# A nanobody on a mixed surface of strands and loops: a study in side-chain choice

The target is a DUF3598 domain-containing protein from Synechococcales, possibly one domain of a longer chain. The binder is a nanobody, a single antibody domain that reads its target mainly through three loops, CDR1, CDR2 and CDR3. Structures and outcomes alike are computed, not measured: each change is judged by how a structure prediction model scores the interface. Both chains are numbered sequentially from their first residue.

Target sequence: MTQAFSASSVRADWSPSPEPKQWQQLRQSLLPGDSWRFVDATSTDQLEAGEYIRRPRTVGDSVELDAGLILKKADQPEWSVRVVPMRAVCPEDRLERKDANGGWTPYPGRAVTAVRVRWICSL

Starting nanobody: QVQLQESGGGLVQPGGSLRLSCAASGTTDIPIDMGWYRQAPGKERELVASIDFAGDTGYAESVEGRFTISRDNVKNTLYLQMNSLKPEDTAMYYCRDYDYESWGQGTQVTVSS

Predicted starting complex, target first:
């Protein structure tokens, strides 16, 4: 009773689904290091993508983290991997990316970005 | 490391349409997020539309319903379809690739009778 009650009443209510086995294998072979937490997977006619985060750390009103992205274009056999330092700006439900100068640049969101930021900020 | 080249701007009557393109070169990697910005004379550069690798979009309130952003991940090309253009849409339009923190040179859109 209490766990289901807590989960349903607190926030905009999105959390990641369990990591699919095929993505677990890709993460283990492709993303550097460990501690990656699955966020979502996307498959379209142009690409397949797996999204991960690691090492969320609260700094003031923000959560700093690494975003990991595993990508494959439909017309290519190779996977590509990117690791991007980011922060969730929790009062504003938005993301920022660390730029080459060590500062923070607003990161354009998707329709679901606010929901994901709230989840990140609840960790 | 990535070069962005905008095209498709021009002079158009109010109510007209234009389609902007942004070709990316210098890499075969899929850009994660891309966007269109614009800067009118005397104003700050503002986000117009954004799209991620999965095709999810966001729009500024002033253009929603009139502009459509899209991308072709095979060609690494970003598009902005602009319909029902108004004089206040007059601006230099810039393409941005957030993965490489790159901007294009811009393409001018002028909406004038």
């Amino acid at each position: 009773m209490t766990q289901a009650f807590s989960a349903s009443s607190v926030r905009a209510d999105w959390s990641p689904s369990p990591e699919p086995k095929q993505w677990q294998q890709l993460r283990q072979s492709l993303l550097p290091g460990d501690s990656w937490r699955f966020v979502d997977a996307t498959s379209t006619d142009q690409l397949e993508a797996g999204e991960y985060i690691r090492r969320p750390r609260t700094v003031g009103d923000s959560v700093e983290l690494d975003a990991g992205l595993i990508l494959k274009k439909a017309d290519q056999p190779e996977w590509s991997v990117r690791v991007v330092p980011m922060r969730a700006v929790c009062p504003e439900d938005r993301l920022e990316r660390k730029d080459a100068n060590g500062g923070w640049t607003p990161y354009p969101g998707r329709a679901v970005t606010a929901v994901r930021v709230r989840w990140i900020c609840s960790l | 490391q990535v070069q962005l080249q905008e095209s498709g701007g021009g002079l158009v009557q109010p109510g007209g349409s234009l389609r902007l393109s942004c070709a990316a070169s210098g890499t075969t990697d899929i850009p994660i997020d891309m966007g269109w910005y614009r800067q009118a004379p005397g104003k700050e550069r503002e986000l117009v539309a954004s799209i991620d690798f999965a095709g999810d979009t966001g729009y500024a309130e002033s253009v929603e319903g009139r502009f459509t952003i899209s991308r072709d991940n095979v060609k690494n090309t970003l598009y902005l379809q602009m319909n029902s253009l108004k004089p206040e849409d007059t601006a230099m339009y810039y393409c941005r690739d957030y993965d490489y923190e790159s901007w294009g040179q811009g393409t001018q859109v002028t909406v004038s009778s």

In the starting model, CDR2 reaches furthest into the target. The binder's Phe53 lies among the target's Leu47, Ala49, Glu51, Leu69 and Leu71, a largely greasy patch on its strands. Beside it, Ala54 touches Thr42, Ser50 meets Pro108 and Gly109, and Asp52 pairs with Arg110. From CDR1, Ile30 and Ile32 cover Leu47, Lys73, Leu69 and Arg82, while Asp33 hydrogen-bonds to Tyr107. From CDR3, Asp99 forms salt bridges with Arg82 and Arg97. The target thus offers a greasy center with arginines around it.

Each step below is compared with the parent, the best design so far.

## Step 1: Leu54, Ala57 and Glu99

This step puts leucine in place of Ala54, alanine in place of Thr57 and glutamic acid in place of Asp99. In the parent, Ala54 touches the target's Thr42, Thr57 only grazes Ala111, and Asp99 bridges Arg82 and Arg97.

Predicted affinity rises, and the triple change becomes the new parent. Leu54 still rests on Thr42, Glu99 keeps its salt bridge with Arg82 but not Arg97, and the binder's Asp56 gains one with Arg110. The larger greasy surface of leucine may help, though the three changes cannot be separated.

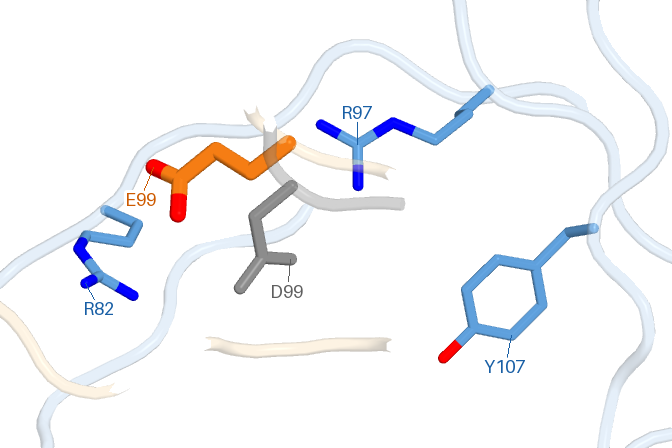
Glutamic acid in place of Asp99, near the target's Arg82, Arg97 and Tyr107; old side chain gray, new one orange, target residues blue. Throughout, dashed lines are the polar contacts of just the one model drawn; the text goes by what most predictions agree on, which may be fewer bonds.

## Step 2: Gly33, Phe52 and Asn56

Here glycine replaces Asp33, phenylalanine replaces Asp52 and asparagine replaces Asp56. All three aspartates face basic residues: Asp33 pairs with the target's Arg97 and also meets Tyr107, while Asp52 and Asp56 both pair with Arg110.

The calculation disfavors the set, and the parent stays. The model no longer places the binder reliably, so no new contacts can be read. Removing three negative charges opposite arginines is a plausible cause.

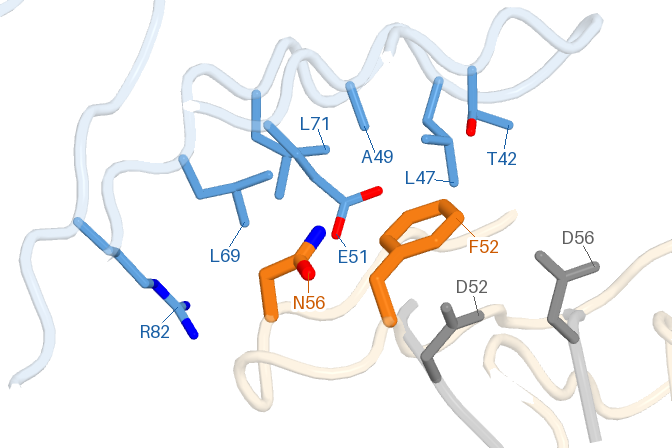
Phenylalanine in place of Asp52 and asparagine in place of Asp56, with the target's Thr42, Leu47, Ala49, Glu51, Leu69, Leu71 and Arg82.

## Step 3: Asp50

A single change puts aspartic acid in place of Ser50, at the start of CDR2. The serine rests on the target's Pro108 and its side chain hydrogen-bonds to the backbone of Gly109.

The variant ranks higher and becomes the parent. Asp50 stays against Pro108 and gains a salt bridge with Arg110; the binder's Asp56 gives up its own salt bridge there for a backbone hydrogen bond. A negative charge close to Arg110 probably accounts for the gain.

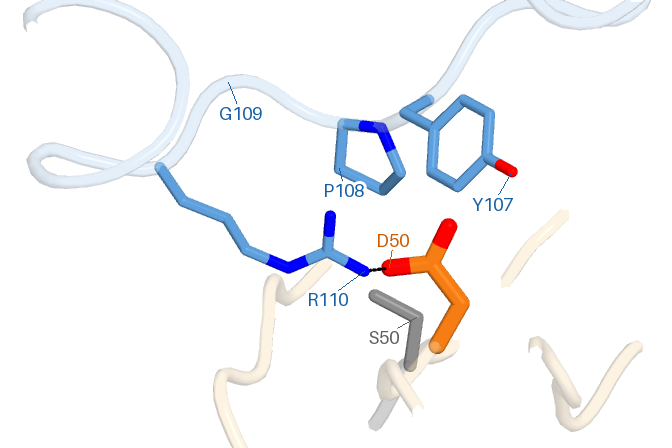
Aspartic acid in place of Ser50, with the target's Tyr107, Pro108, Gly109 and Arg110.

## Step 4: Asn53, Trp57 and His101

Asparagine takes the place of Phe53, tryptophan of Ala57 and histidine of Glu101. Phe53 is buried against the target's Ala49, Glu51, Leu69 and Leu71. Ala57 lies at the edge near Arg110, and Glu101 leans on the binder's own Asp99 position, now a glutamate of like charge.

Predicted affinity falls sharply, and the parent is kept. The binder has no dependable placement. Asparagine is small and polar, a likely mismatch for the greasy patch, but the other two changes may contribute.

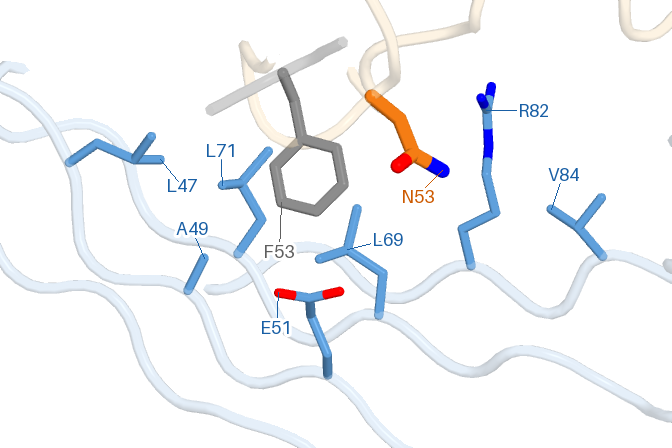
Asparagine in place of Phe53, with the target's Leu47, Ala49, Glu51, Leu69, Leu71, Arg82 and Val84.

## Step 5: Val30, Gln56 and Asp58

Valine replaces Ile30, glutamine replaces Asp56 and aspartic acid replaces Gly58. Ile30 covers the target's Leu47, Leu71 and Lys73, with a backbone hydrogen bond to Arg82. Asp56 rests on Val112 and bonds to Arg110 through its backbone; Gly58 is only near Pro108 and Arg110.

The combination is favored by the calculation and carried forward. Val30 keeps Lys73 and the bond to Arg82 but loses both leucines. Gln56 stays on Val112. The side chain of Asp58 hydrogen-bonds to the backbone of Gly109 and Arg110, something glycine cannot do, which may explain part of the rise.

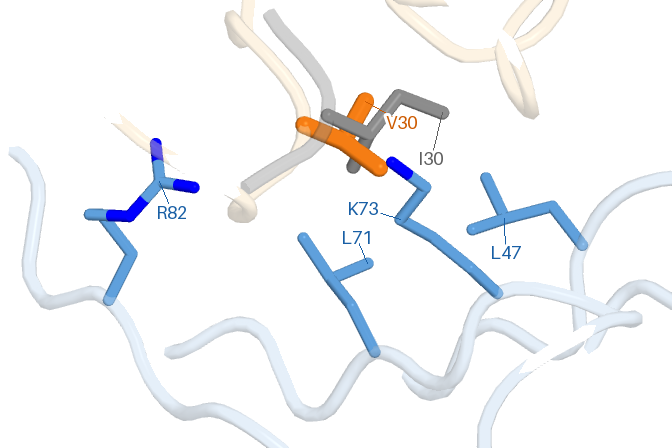
Valine in place of Ile30, with the target's Leu47, Leu71, Lys73 and Arg82.

## Step 6: Asp28, Leu32 and His53

This step sets aspartic acid in place of Thr28, leucine in place of Ile32 and histidine in place of Phe53. Thr28 bonds to the target's Lys73 through its backbone, Ile32 covers Leu69 and Arg82, and Phe53 fills the patch from Leu47 to Leu71.

The variant ranks far lower, so the parent stands. Leu32 keeps the contacts of Ile32, but Asp28 settles on nothing and His53 retains only Leu47. The binder's Asp33 also trades its salt bridge with Arg97 for one with Arg110. Histidine's polarity probably suits the greasy patch poorly.

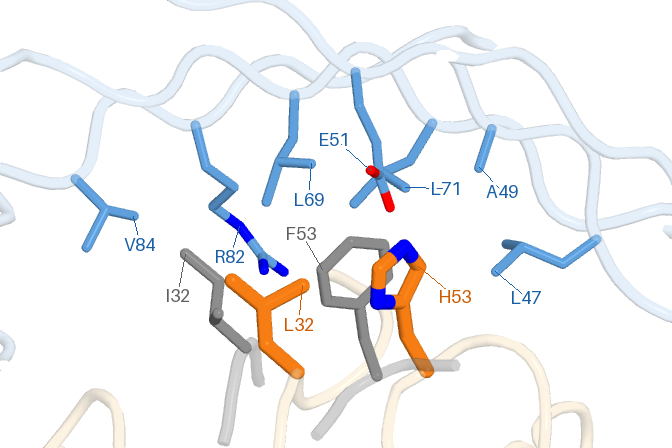
Histidine in place of Phe53 and leucine in place of Ile32, with the target's Leu47, Ala49, Glu51, Leu69, Leu71, Arg82 and Val84.

## Step 7: His56 and Asp100

Histidine replaces Gln56 and aspartic acid replaces Tyr100. Gln56 lies against the target's Val112; Tyr100, in CDR3, makes only slight contact with Ala100.

Predicted affinity rises, and this pair forms the new parent. His56 remains on Val112, while Asp100 has no lasting contact. Elsewhere, the binder's Thr28 gains a backbone hydrogen bond to Gln76, and Asp52 comes to rest on Pro108. The contacts at the changed positions do not explain the gain.

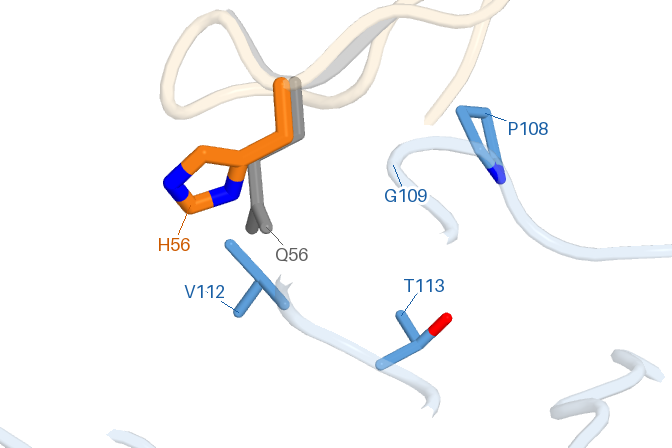
Histidine in place of Gln56, with the target's Pro108, Gly109, Val112 and Thr113.

## Step 8: Ala54

One change, alanine in place of Leu54, restores the starting residue in the current background. Leu54 rests on the target's Thr42.

The change is expected to reduce affinity greatly, and the parent is retained. Ala54 still touches Thr42, but the binder's Asp52 loses Pro108, and Asn73 and Asn76 lose their hydrogen bonds to Lys73. The smaller side chain likely leaves this edge less well filled.

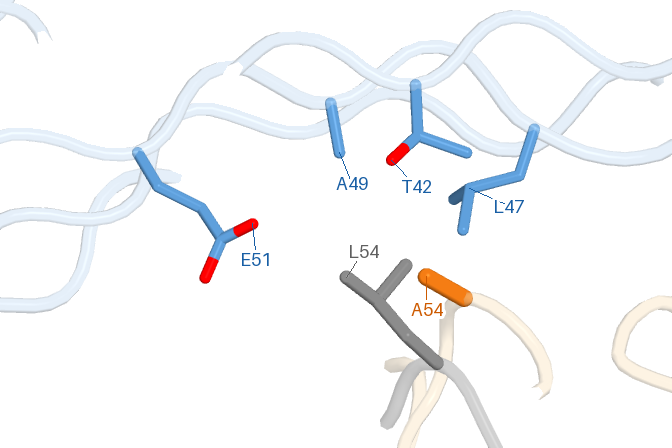
Alanine in place of Leu54, with the target's Thr42, Leu47, Ala49 and Glu51.

## Step 9: Ser29 and Phe98

Serine takes the place of Asp29 and phenylalanine that of Tyr98. Asp29 hydrogen-bonds to the target's Ser80 and forms a salt bridge with Arg82; Tyr98 lies along Arg97 and Thr105.

The pair is strongly disfavored by the calculation and is dropped. The binder shifts on the target. Ser29 keeps a hydrogen bond to Arg82, and Phe98 bonds to Arg97 through its backbone. Losing the negative charge opposite Arg82 is a reasonable explanation, but not an isolated one.

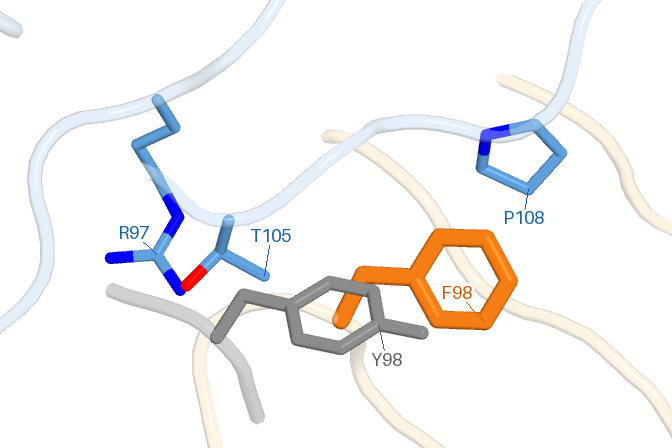
Phenylalanine in place of Tyr98, with the target's Arg97, Thr105 and Pro108.

## Step 10: Glu28, His54 and Gln99

Glutamic acid replaces Thr28, histidine replaces Leu54 and glutamine replaces Glu99. Thr28 bonds to the target's Gln76 through its backbone, Leu54 rests on Thr42, and Glu99 forms a salt bridge with Arg82.

Predicted affinity drops steeply; the parent does not change. The pose shifts, with Gln99 now against Val84 and Tyr107 and His54 still on Thr42. The binder's Asp33 loses its salt bridge with Arg97. Glutamine is uncharged and cannot replace the salt bridge to Arg82, a probable part of the loss.

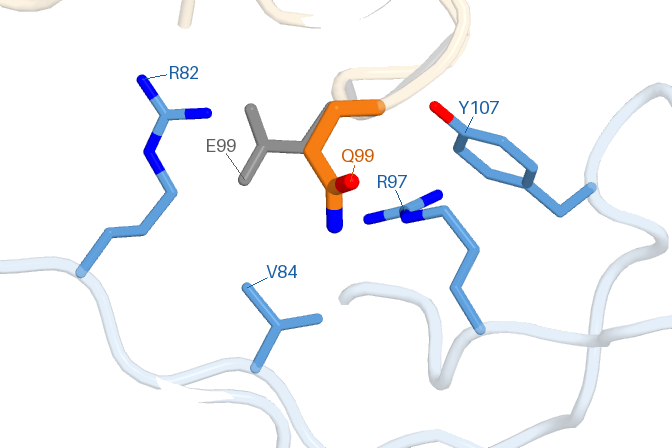
Glutamine in place of Glu99, the old binder laid onto the new pose, with the target's Arg82, Val84, Arg97 and Tyr107.

## Step 11: Leu51, Trp54 and Asp101

Leucine stands in for Ile51, tryptophan for Leu54 and aspartic acid for Glu101. Ile51 is at most a light neighbor of the target's Pro108, Leu54 rests on Thr42, and Glu101 lies against Ala100.

The variant ranks much lower and is set aside. The binder moves: Trp54 ends up against Ala67, Leu69, Val84 and Met86, and Asp101 against Gln46. Tryptophan may simply be too large for leucine's place beside Thr42.

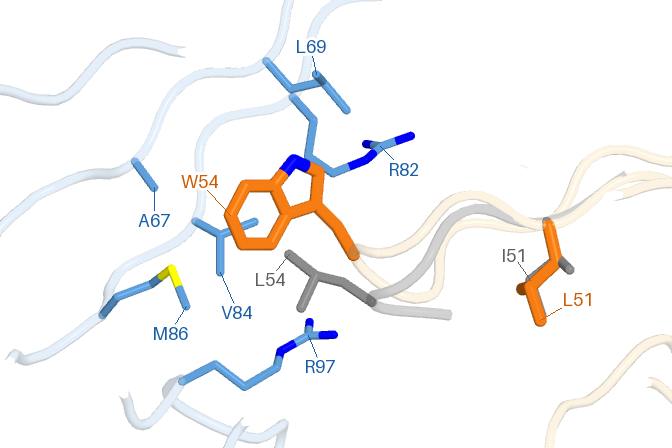
Tryptophan in place of Leu54 and leucine in place of Ile51, the old binder laid onto the new pose, with the target's Ala67, Leu69, Arg82, Val84, Met86 and Arg97.

## Step 12: Ile29, Asp54 and Gly58

Isoleucine replaces Asp29, aspartic acid replaces Leu54 and glycine replaces Asp58. Asp29 serves the target's Ser80 and Arg82, Leu54 rests on Thr42, and the side chain of Asp58 bonds to the backbone of Gly109 and Arg110.

A large fall in affinity is predicted, and the parent remains. The model finds no trustworthy placement. Isoleucine cannot form the salt bridge to Arg82, which may matter here, though any of the three could be responsible.

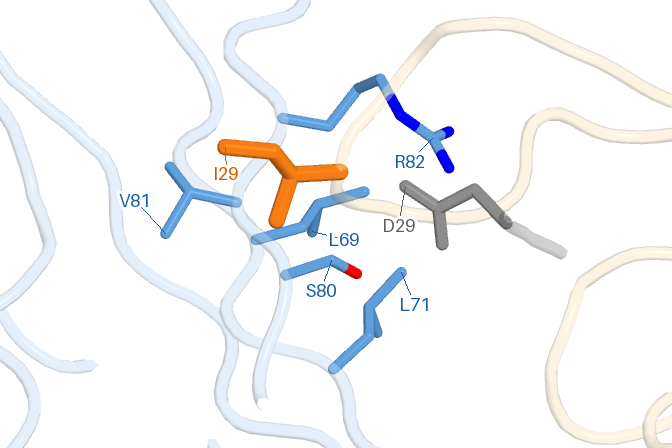
Isoleucine in place of Asp29, laid onto the earlier pose, with the target's Leu69, Leu71, Ser80, Val81 and Arg82.

## Step 13: Arg50

A lone change puts arginine in place of Asp50, which in the current parent rests on the target's Pro108.

It is strongly disfavored by the calculation, and the parent holds. Arg50 still meets Pro108, and its side chain hydrogen-bonds to the backbone of Pro106. Yet the binder's Thr28 loses its bond to Gln76, Asp29 its bond to Ser80, and Phe53 its contact with Ala49. A positive charge near Arg110 is probably repelled.

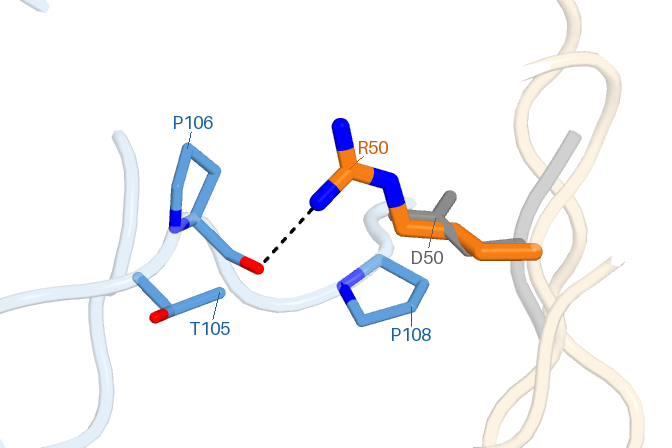
Arginine in place of Asp50, with the target's Thr105, Pro106 and Pro108.

## Step 14: Tyr33, Gln53 and Phe54

Tyrosine replaces Asp33, glutamine replaces Phe53 and phenylalanine replaces Leu54. Asp33 pairs with the target's Arg97 beside Tyr107 and Pro108, Phe53 fills the greasy patch, and Leu54 rests on Thr42.

The trio ranks far below the parent, which is kept. The binder adopts a different pose: Tyr33 covers Leu47, Leu71 and Lys73, Gln53 hydrogen-bonds to Tyr107, and Phe54 lies among Leu69, Arg82, Val84 and Tyr107. Polar glutamine is likely a poor anchor for the patch Phe53 occupied.

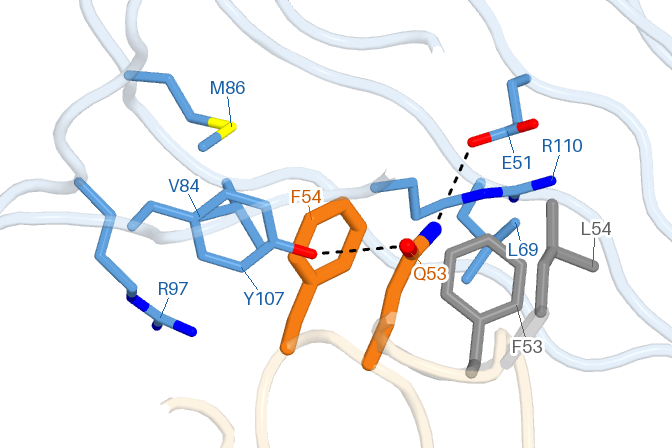
Glutamine in place of Phe53 and phenylalanine in place of Leu54, with the target's Glu51, Leu69, Val84, Met86, Arg97, Tyr107 and Arg110.

## Step 15: Phe51, Thr54 and Pro98

Phenylalanine takes the place of Ile51, threonine of Leu54 and proline of Tyr98. Ile51 is only near the target's Pro108, Leu54 rests on Thr42, and Tyr98 lies along Arg97 and Thr105.

Predicted affinity falls heavily, leaving the parent in place. No reliable pose emerges. Proline lacks the aromatic ring that covers Arg97 and Thr105, one possible reason among three changes.

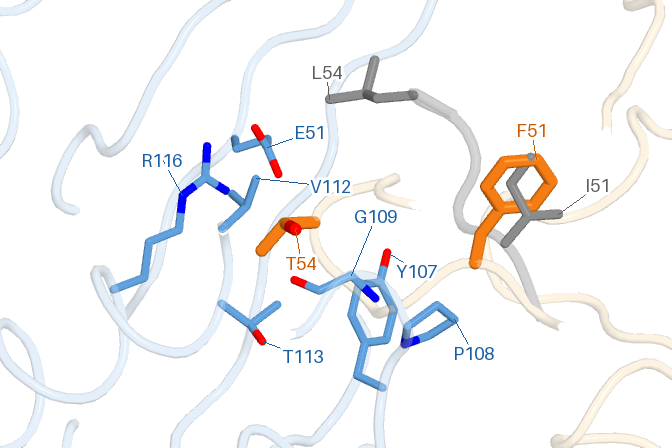
Threonine in place of Leu54 and phenylalanine in place of Ile51, laid onto the earlier pose, with the target's Glu51, Tyr107, Pro108, Gly109, Val112, Thr113 and Arg116.

## Step 16: Trp51 and Tyr53

Tryptophan replaces Ile51 and tyrosine replaces Phe53. Ile51 has little contact beyond the target's Pro108; Phe53 is held by Leu47, Ala49, Glu51, Leu69 and Leu71.

The calculation places this pair far lower, and it is not carried forward. The binder's position becomes uncertain, so new contacts cannot be described. The bulk of tryptophan may be hard to accommodate at position 51, but tyrosine's share is unknown.

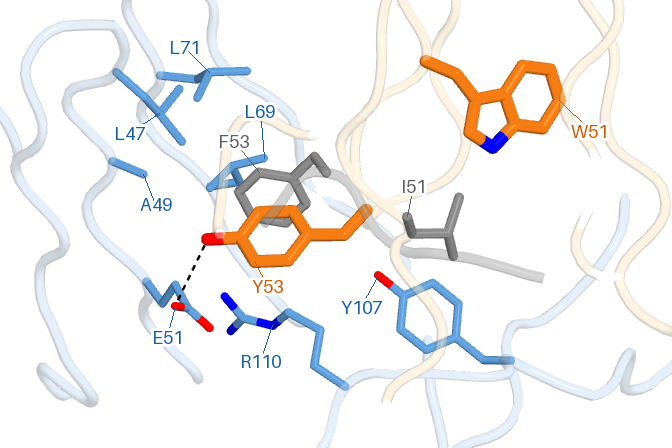
Tyrosine in place of Phe53 and tryptophan in place of Ile51, with the target's Leu47, Ala49, Glu51, Leu69, Leu71, Tyr107 and Arg110.

## Step 17: Tyr53 and Gly56

Tyrosine replaces Phe53 and glycine replaces His56. Phe53 fills the greasy patch; His56 rests on the target's Val112.

The pair is expected to reduce affinity, and the parent stays. Tyr53 keeps Leu47, Glu51, Leu69 and Leu71 and gains a hydrogen bond to Glu51, but loses Ala49. The binder's Asp52 pairs with Arg110, while Asp58 loses its bond to Gly109. Glycine has no side chain to cover Val112, which may contribute.

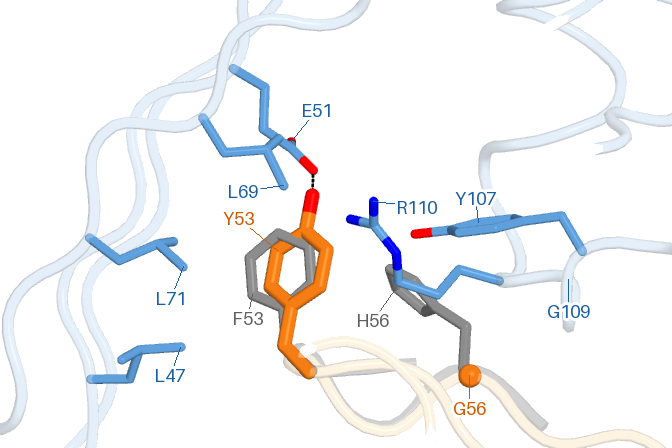
Tyrosine in place of Phe53 and glycine in place of His56, with the target's Leu47, Glu51, Leu69, Leu71, Tyr107, Gly109 and Arg110.

## The best design

The best design is the parent formed at step 7. It carries Val30, Asp50, Leu54, His56, Ala57, Asp58, Glu99 and Asp100, and its predicted affinity is far higher than that of the start.

Best nanobody: QVQLQESGGGLVQPGGSLRLSCAASGTTDVPIDMGWYRQAPGKERELVADIDFLGHADYAESVEGRFTISRDNVKNTLYLQMNSLKPEDTAMYYCRDYEDESWGQGTQVTVSS

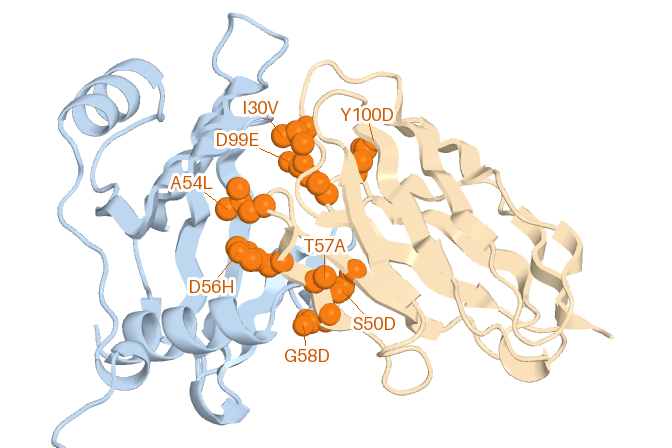
The whole complex, target pale blue and binder pale orange, with side chains that differ from the start as orange spheres.

## What this target wants from a binder

The predictions favor a greasy anchor surrounded by acids. At position 53, phenylalanine suits the patch formed by the target's Leu47, Ala49, Leu69 and Leu71. Asparagine, histidine, glutamine and tyrosine all rank lower there, though always alongside other changes. At position 54, leucine is clearly preferred to alanine, as the single change shows. Histidine, tryptophan, aspartic acid, phenylalanine and threonine also accompany losses, but none was tested alone.

Around the anchor, negative charge fits the target's arginines. The evidence is firmest at position 50, where single changes favor aspartic acid over both serine and arginine. Asp29 and Glu99 facing Arg82, and Asp33 facing Arg97, look worth keeping, but their replacements were always tested in groups. Asp58 likewise appears useful for its bonds to the backbone of Gly109 and Arg110.

Other positions allow weaker advice. Position 56 accepts glutamine or histidine against Val112, while glycine accompanies a loss. Tyr98 is best kept, as is Ile51, where leucine, phenylalanine and tryptophan all appear in lower-ranked sets. Above all, the predictions advise against polar side chains in the greasy patch, positive charge near Arg110, and the loss of acids that face arginines.